# Reading mutations in a minibinder for an ArnR1-like protein

The target is an ArnR1-like winged helix-turn-helix domain-containing protein from Methanothrix, possibly represented here by a single domain. Its site is mostly helical, with hydrophobic side chains alongside polar and charged ones.

Target sequence: MNQKRRTNDIIASEILKLCMNGASKTRIIHKANLNFLSAKSHIESLMNNGLMEAVPTGSKVIYRTTPKGAELSRVFGQFHSEIDKLFSYA

Starting 70-residue minibinder: SEEMKKRLKKLKKLASEIEKILEKILKELAKEGKIEAVEQLLDFMDDALDSFDEIFDEIEEMIEEEEKKQ

The binder lays two helices against the site. Every structure and binding effect described here is computed, not measured. Each mutant is made from, and compared with, the best design so far, called the incumbent.

## p.Ile18Phe + p.Ile25Tyr + p.Asp47Ala

Q: What happens when helix 1 gains two rings and helix 2 loses an acid?

A: The mutant is predicted to bind more weakly, so the starting design stays. Binder residue 18 trades target Phe79 for Leu72, while binder Tyr25 gains a hydrogen bond to target Glu71. Binder residue 47 remains marginal. No single mutation can be blamed.

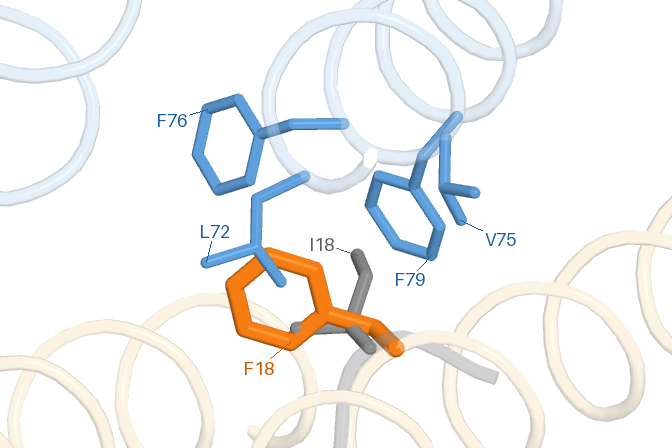
Close-up of p.Ile18Phe, with the old side chain gray, the new one orange, and target Leu72, Val75, Phe76 and Phe79 blue. Here and below, any dashes link polar atoms that lie close in one sampled model; only those that persist from model to model count as bonds in the text.

## p.Leu11Ile + p.Phe52Ile + p.Met62Trp

Q: How does reshaping three hydrophobic side chains fare?

A: This combination is predicted to bind more weakly and is dropped. Binder Ile11 and Trp62 both reach target Leu86, but binder residue 52 loses target Phe76, and binder Phe56 leaves target Phe79. The added contacts apparently do not compensate.

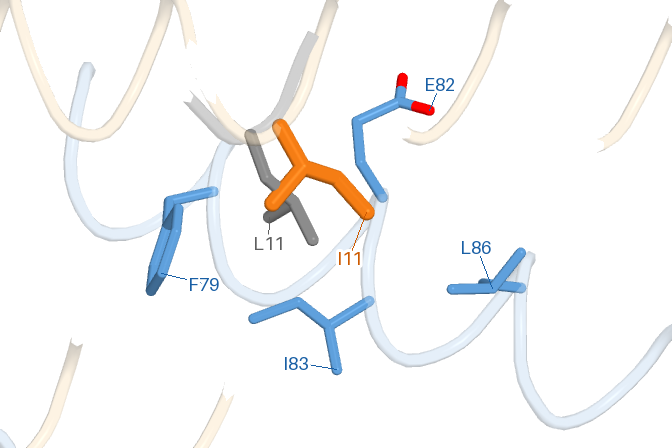
p.Leu11Ile beside target Phe79, Glu82, Ile83 and Leu86.

## p.Leu11Ile + p.Glu23Thr + p.Ser51Asn

Q: What if the same isoleucine comes with two polar substitutions?

A: Predicted to bind more tightly, this mutant becomes the incumbent. Binder Ile11 keeps leucine's partners, Thr23 makes no lasting contact, and Asn51 rests against target Thr7, which serine only grazed. The credit cannot be divided among them.

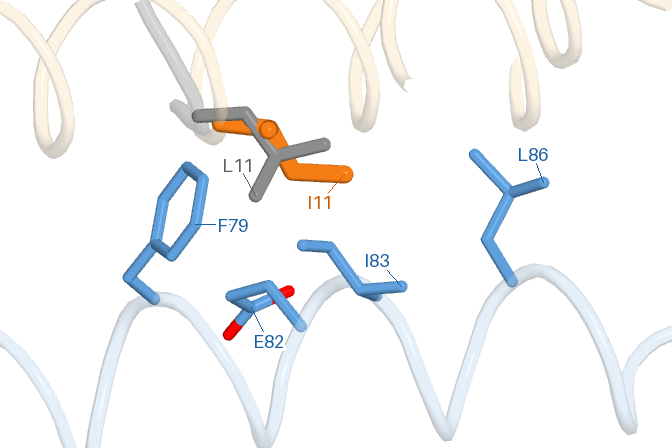
p.Leu11Ile with target Phe79, Glu82, Ile83 and Leu86.

## p.Ile11Ala

Q: What comes of trimming this helix 1 side chain to a methyl group?

A: The alanine mutant is predicted to bind more tightly and is carried forward. It gives up target Glu82 and Ile83 but retains Phe79. Meanwhile, binder Arg7 gains a hydrogen bond to target Tyr89, and binder Ile55 meets target Phe87. Less bulk may let the neighbors settle closer.

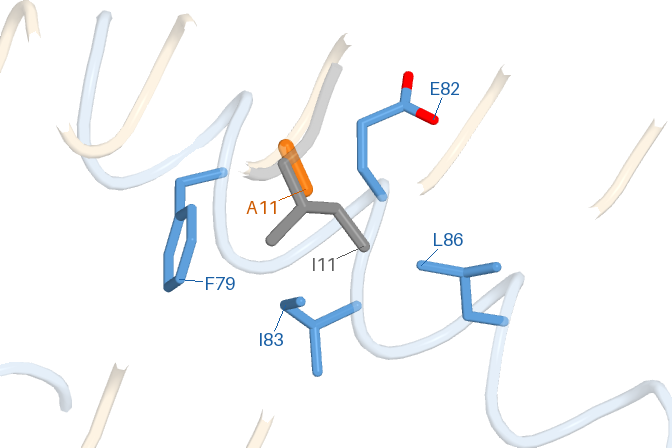
p.Ile11Ala facing target Phe79, Glu82, Ile83 and Leu86.

## p.Lys10Arg

Q: Does the choice of positive side chain matter here in helix 1?

A: Predicted binding is about the same, so lysine stays. Both residues lie against target Glu82 and form a salt bridge with it.

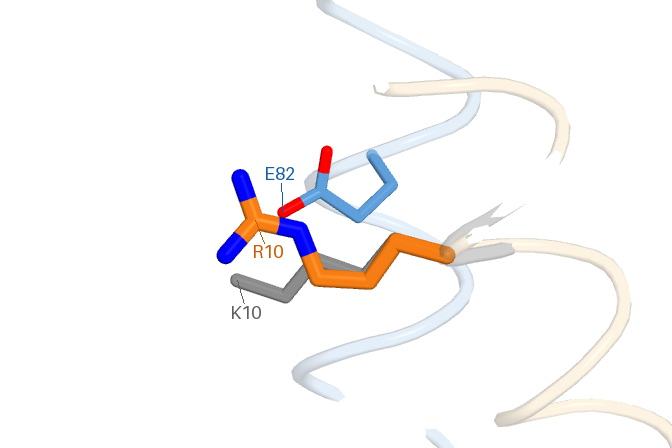
p.Lys10Arg beside target Glu82.

## p.Gln40Asn

Q: What does shortening this helix 2 amide do?

A: It leaves predicted binding essentially unchanged, and the incumbent stands. The hydrogen bond to target Asn48 disappears, perhaps at little cost because water can satisfy both amides.

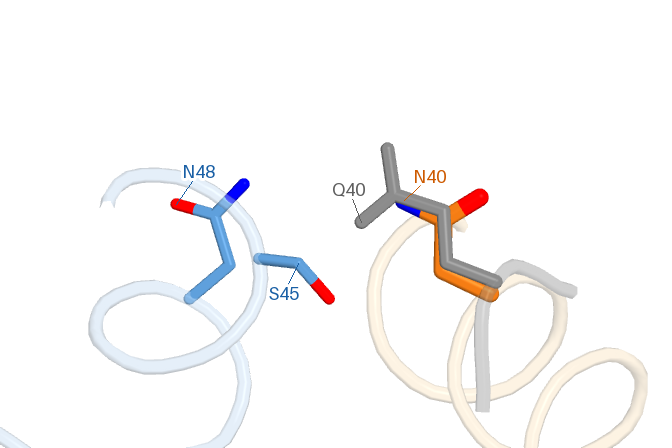
p.Gln40Asn near target Ser45 and Asn48.

## p.Lys10Tyr

Q: What if an uncharged ring replaces binder Lys10?

A: The mutant is predicted to bind about as tightly and is not adopted. Tyrosine still touches target Glu82 without the salt bridge, suggesting that this charge pair is dispensable.

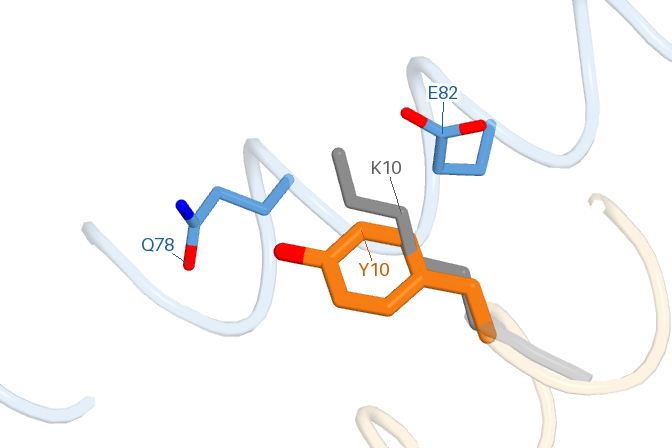
p.Lys10Tyr with target Gln78 and Glu82.

## p.Arg7Met + p.Lys10Tyr + p.Ala11Phe

Q: How does that tyrosine fare alongside methionine and phenylalanine?

A: The trio is predicted to bind far more weakly and is discarded. No reliable bound arrangement emerges, so explanations are tentative. Methionine cannot reproduce binder Arg7's salt bridge to target Glu82, and phenylalanine may crowd target Phe79 where alanine fits.

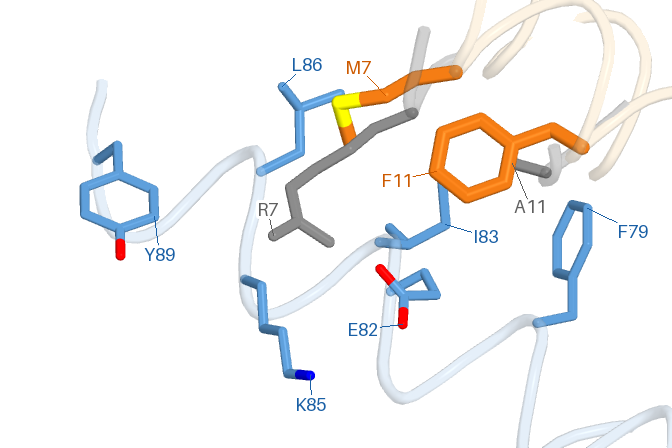
p.Arg7Met + p.Ala11Phe among target Phe79, Glu82, Ile83, Lys85, Leu86 and Tyr89.

## p.Leu41Arg

Q: What follows when this helix 2 leucine becomes arginine?

A: The design is predicted to bind far more weakly, so leucine remains. Both side chains touch target Asn49, and the contacts do not readily explain so large a drop. Partly burying a charge is one possible cost.

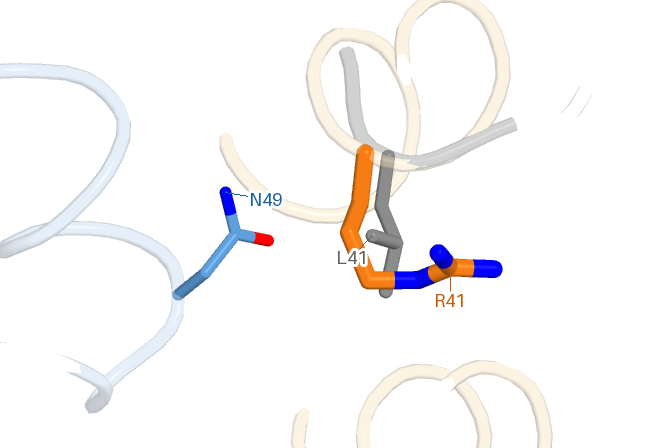
p.Leu41Arg beside target Asn49.

## p.Leu8Tyr + p.Ala11Trp + p.Phe52Val

Q: What if helix 1 gains bulk while helix 2 loses a ring?

A: This mutant is predicted to bind far more weakly and is set aside. Its placement is too uncertain to assign contacts. In the incumbent, binder Ala11 and Phe52 both meet target Phe79, so tryptophan might overfill one space while valine underfills another.

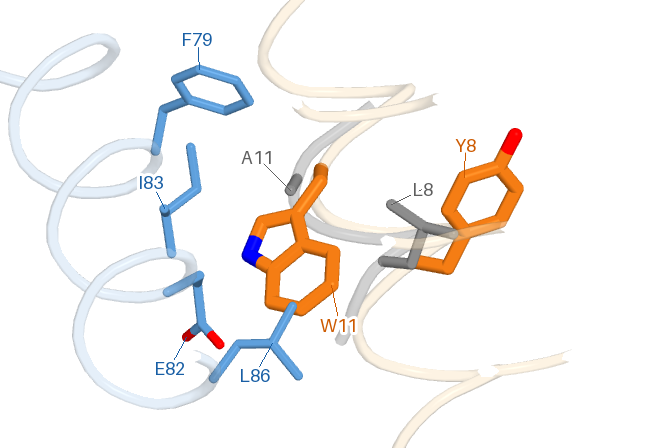
p.Ala11Trp + p.Leu8Tyr with target Phe79, Glu82, Ile83 and Leu86.

## p.Ile55Asp

Q: How does an acid fare in place of this helix 2 isoleucine?

A: With aspartate, the design is predicted to bind more tightly and becomes the incumbent. Contacts with target Ile83 and Phe87 persist, and binder Phe56 now reaches target Ile83. A charge is an unusual match for hydrophobic partners. Nearby repacking may help, but the contacts leave the gain largely unexplained.

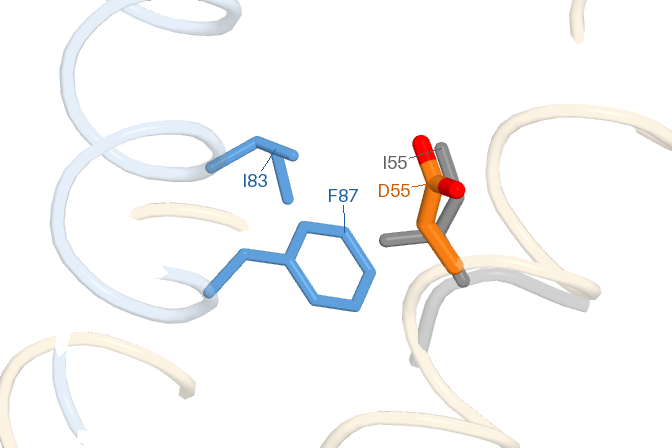
p.Ile55Asp against target Ile83 and Phe87.

## p.Glu3Ile

Q: What does a hydrophobic residue do near the start of helix 1?

A: Little changes in predicted binding, and glutamate is retained. Isoleucine loses the hydrogen bond to target Tyr89 but still touches it. A new contact between binder Met4 and target Leu86 may offset the loss.

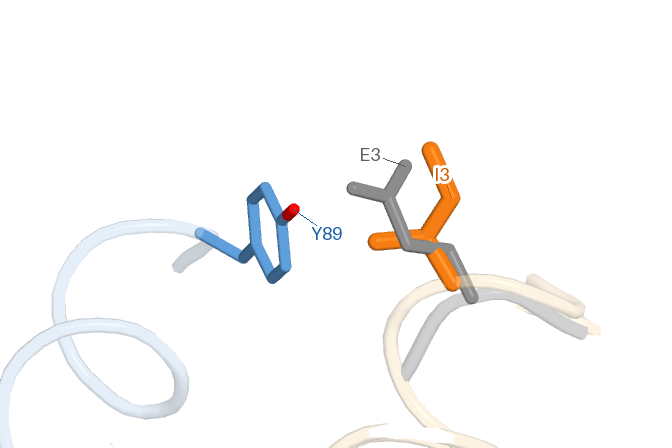
p.Glu3Ile beside target Tyr89.

## p.Glu28Ala

Q: What about removing an acid at the other end of helix 1?

A: Predicted binding holds roughly level, leaving the incumbent in place. The salt bridge to target Lys68 is lost. Such pairs often add little when water can surround the separated charges.

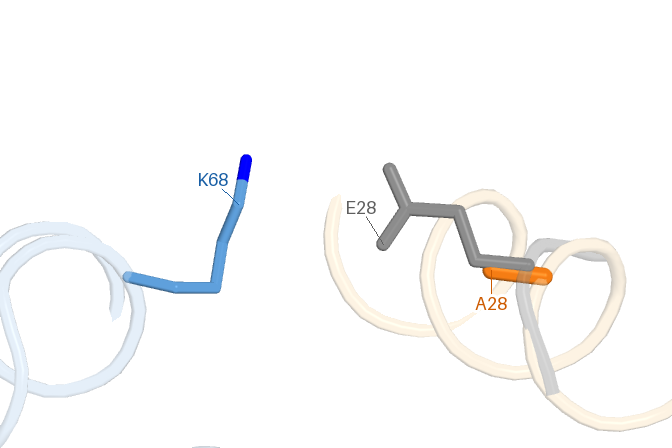
p.Glu28Ala near target Lys68.

## p.Glu17Asp

Q: Does the length of an acid matter midway along helix 1?

A: The two designs are predicted to bind similarly, so glutamate stays. Either side chain only brushes target Val75, leaving little interaction to alter.

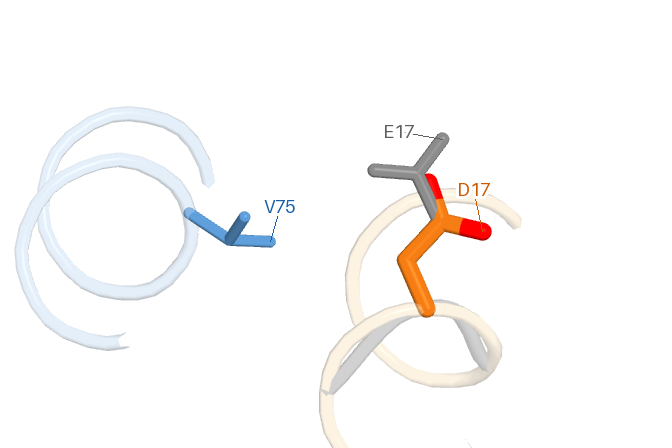
p.Glu17Asp near target Val75.

## p.Phe52Ser

Q: What happens when serine replaces this helix 2 ring?

A: The mutant is predicted to bind more weakly and is not kept. Phenylalanine rests against target Asp9 and Phe79, whereas serine scarcely reaches the latter. The small polar group probably leaves a gap.

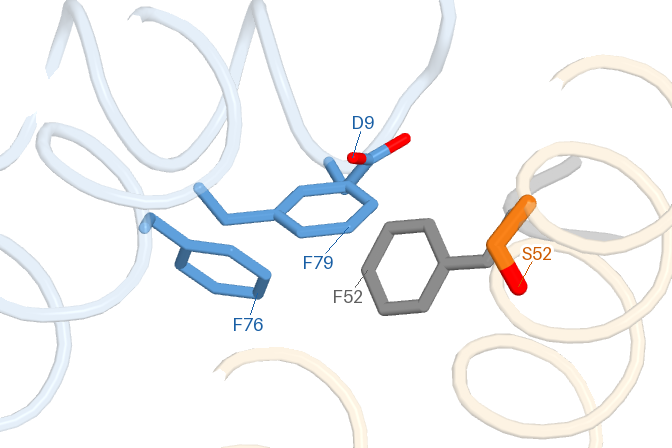
p.Phe52Ser with target Asp9, Phe76 and Phe79.

## p.Phe44Lys

Q: How does lysine compare with the phenylalanine two turns earlier?

A: With lysine, the binder is predicted to bind far more weakly, and the incumbent stands. The ring spans target Asn8, Asp9, Ala12 and Phe76, while lysine instead hydrogen-bonds to target Ser45. Nearby hydrogen bonds to target Asn8 and Asn48 also vanish. A polar link seems a poor substitute for broad packing.

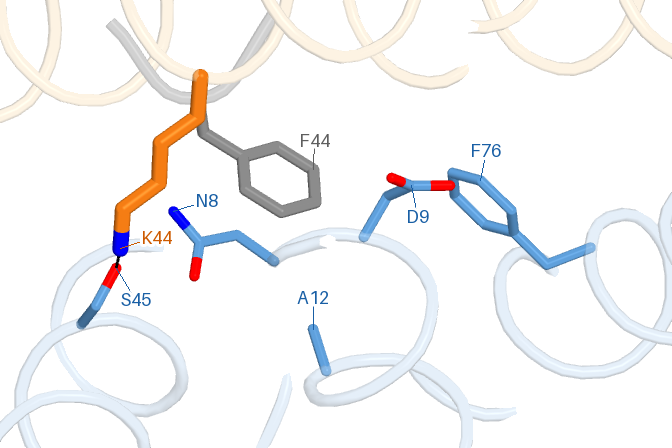
p.Phe44Lys among target Asn8, Asp9, Ala12, Ser45 and Phe76.

## p.Ala15Leu + p.Asp47Gly + p.Asp55Thr

Q: What results from enlarging a helix 1 alanine and replacing two helix 2 acids?

A: Predicted to bind far more weakly, this mutant is dropped. Binder Leu15 still meets target Phe79, and binder Thr55 keeps target Ile83 and Phe87, but binder Gly47 loses the hydrogen bond to target Asn8. Binder Ile25 and Leu41 also leave target Asn49. Leucine may wedge the surfaces apart and glycine may loosen the helix, though neither effect is isolated.

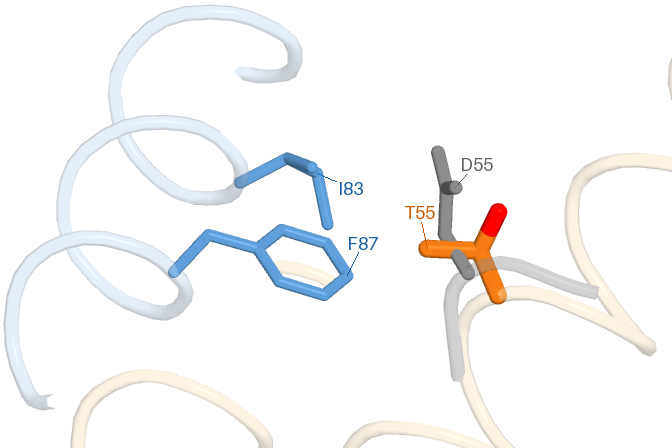
p.Asp55Thr beside target Ile83 and Phe87.

## The resulting design

The best design carries p.Leu11Ala + p.Glu23Thr + p.Ser51Asn + p.Ile55Asp. It is predicted to bind far more tightly than the start, with a confidently modelled interface.

Final sequence: SEEMKKRLKKAKKLASEIEKILTKILKELAKEGKIEAVEQLLDFMDDALDNFDEDFDEIEEMIEEEEKKQ

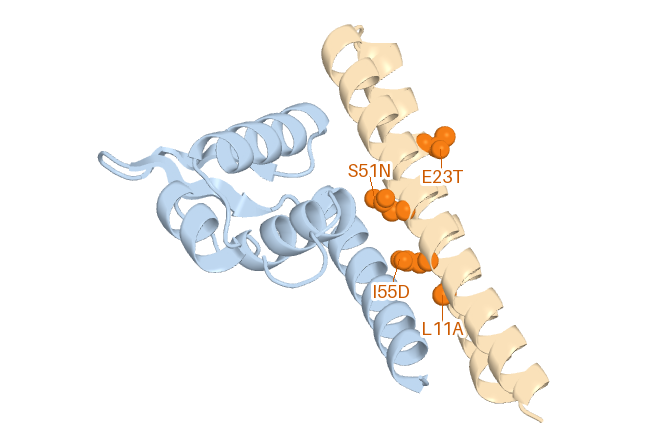
The whole final complex, with the target pale blue, the binder pale orange and side chains that differ from the start as orange spheres.

## What this target wants

The predictions favor a closely fitted hydrophobic face. Binder Leu14, Ile18, Ile21 and Leu22 cover the target helix from Glu71 to Phe79, while binder Ile59 and Met62 meet target Phe87. Single mutations support aromatic rings at binder positions 44 and 52, leucine over arginine at 41, a small alanine at 11 and aspartate over isoleucine at 55. Support for binder Arg7, Ala15, Asp47 and Asn51 is less direct, coming from contacts and combined mutations.

Binder positions 3, 10, 17, 28 and 40 tolerate the substitutions tried, even when a salt bridge or hydrogen bond goes. The predictions argue against positive charges at binder positions 41 and 44, a small polar residue at 52 and, less certainly, bulky residues at 11 and 15 facing target Phe79.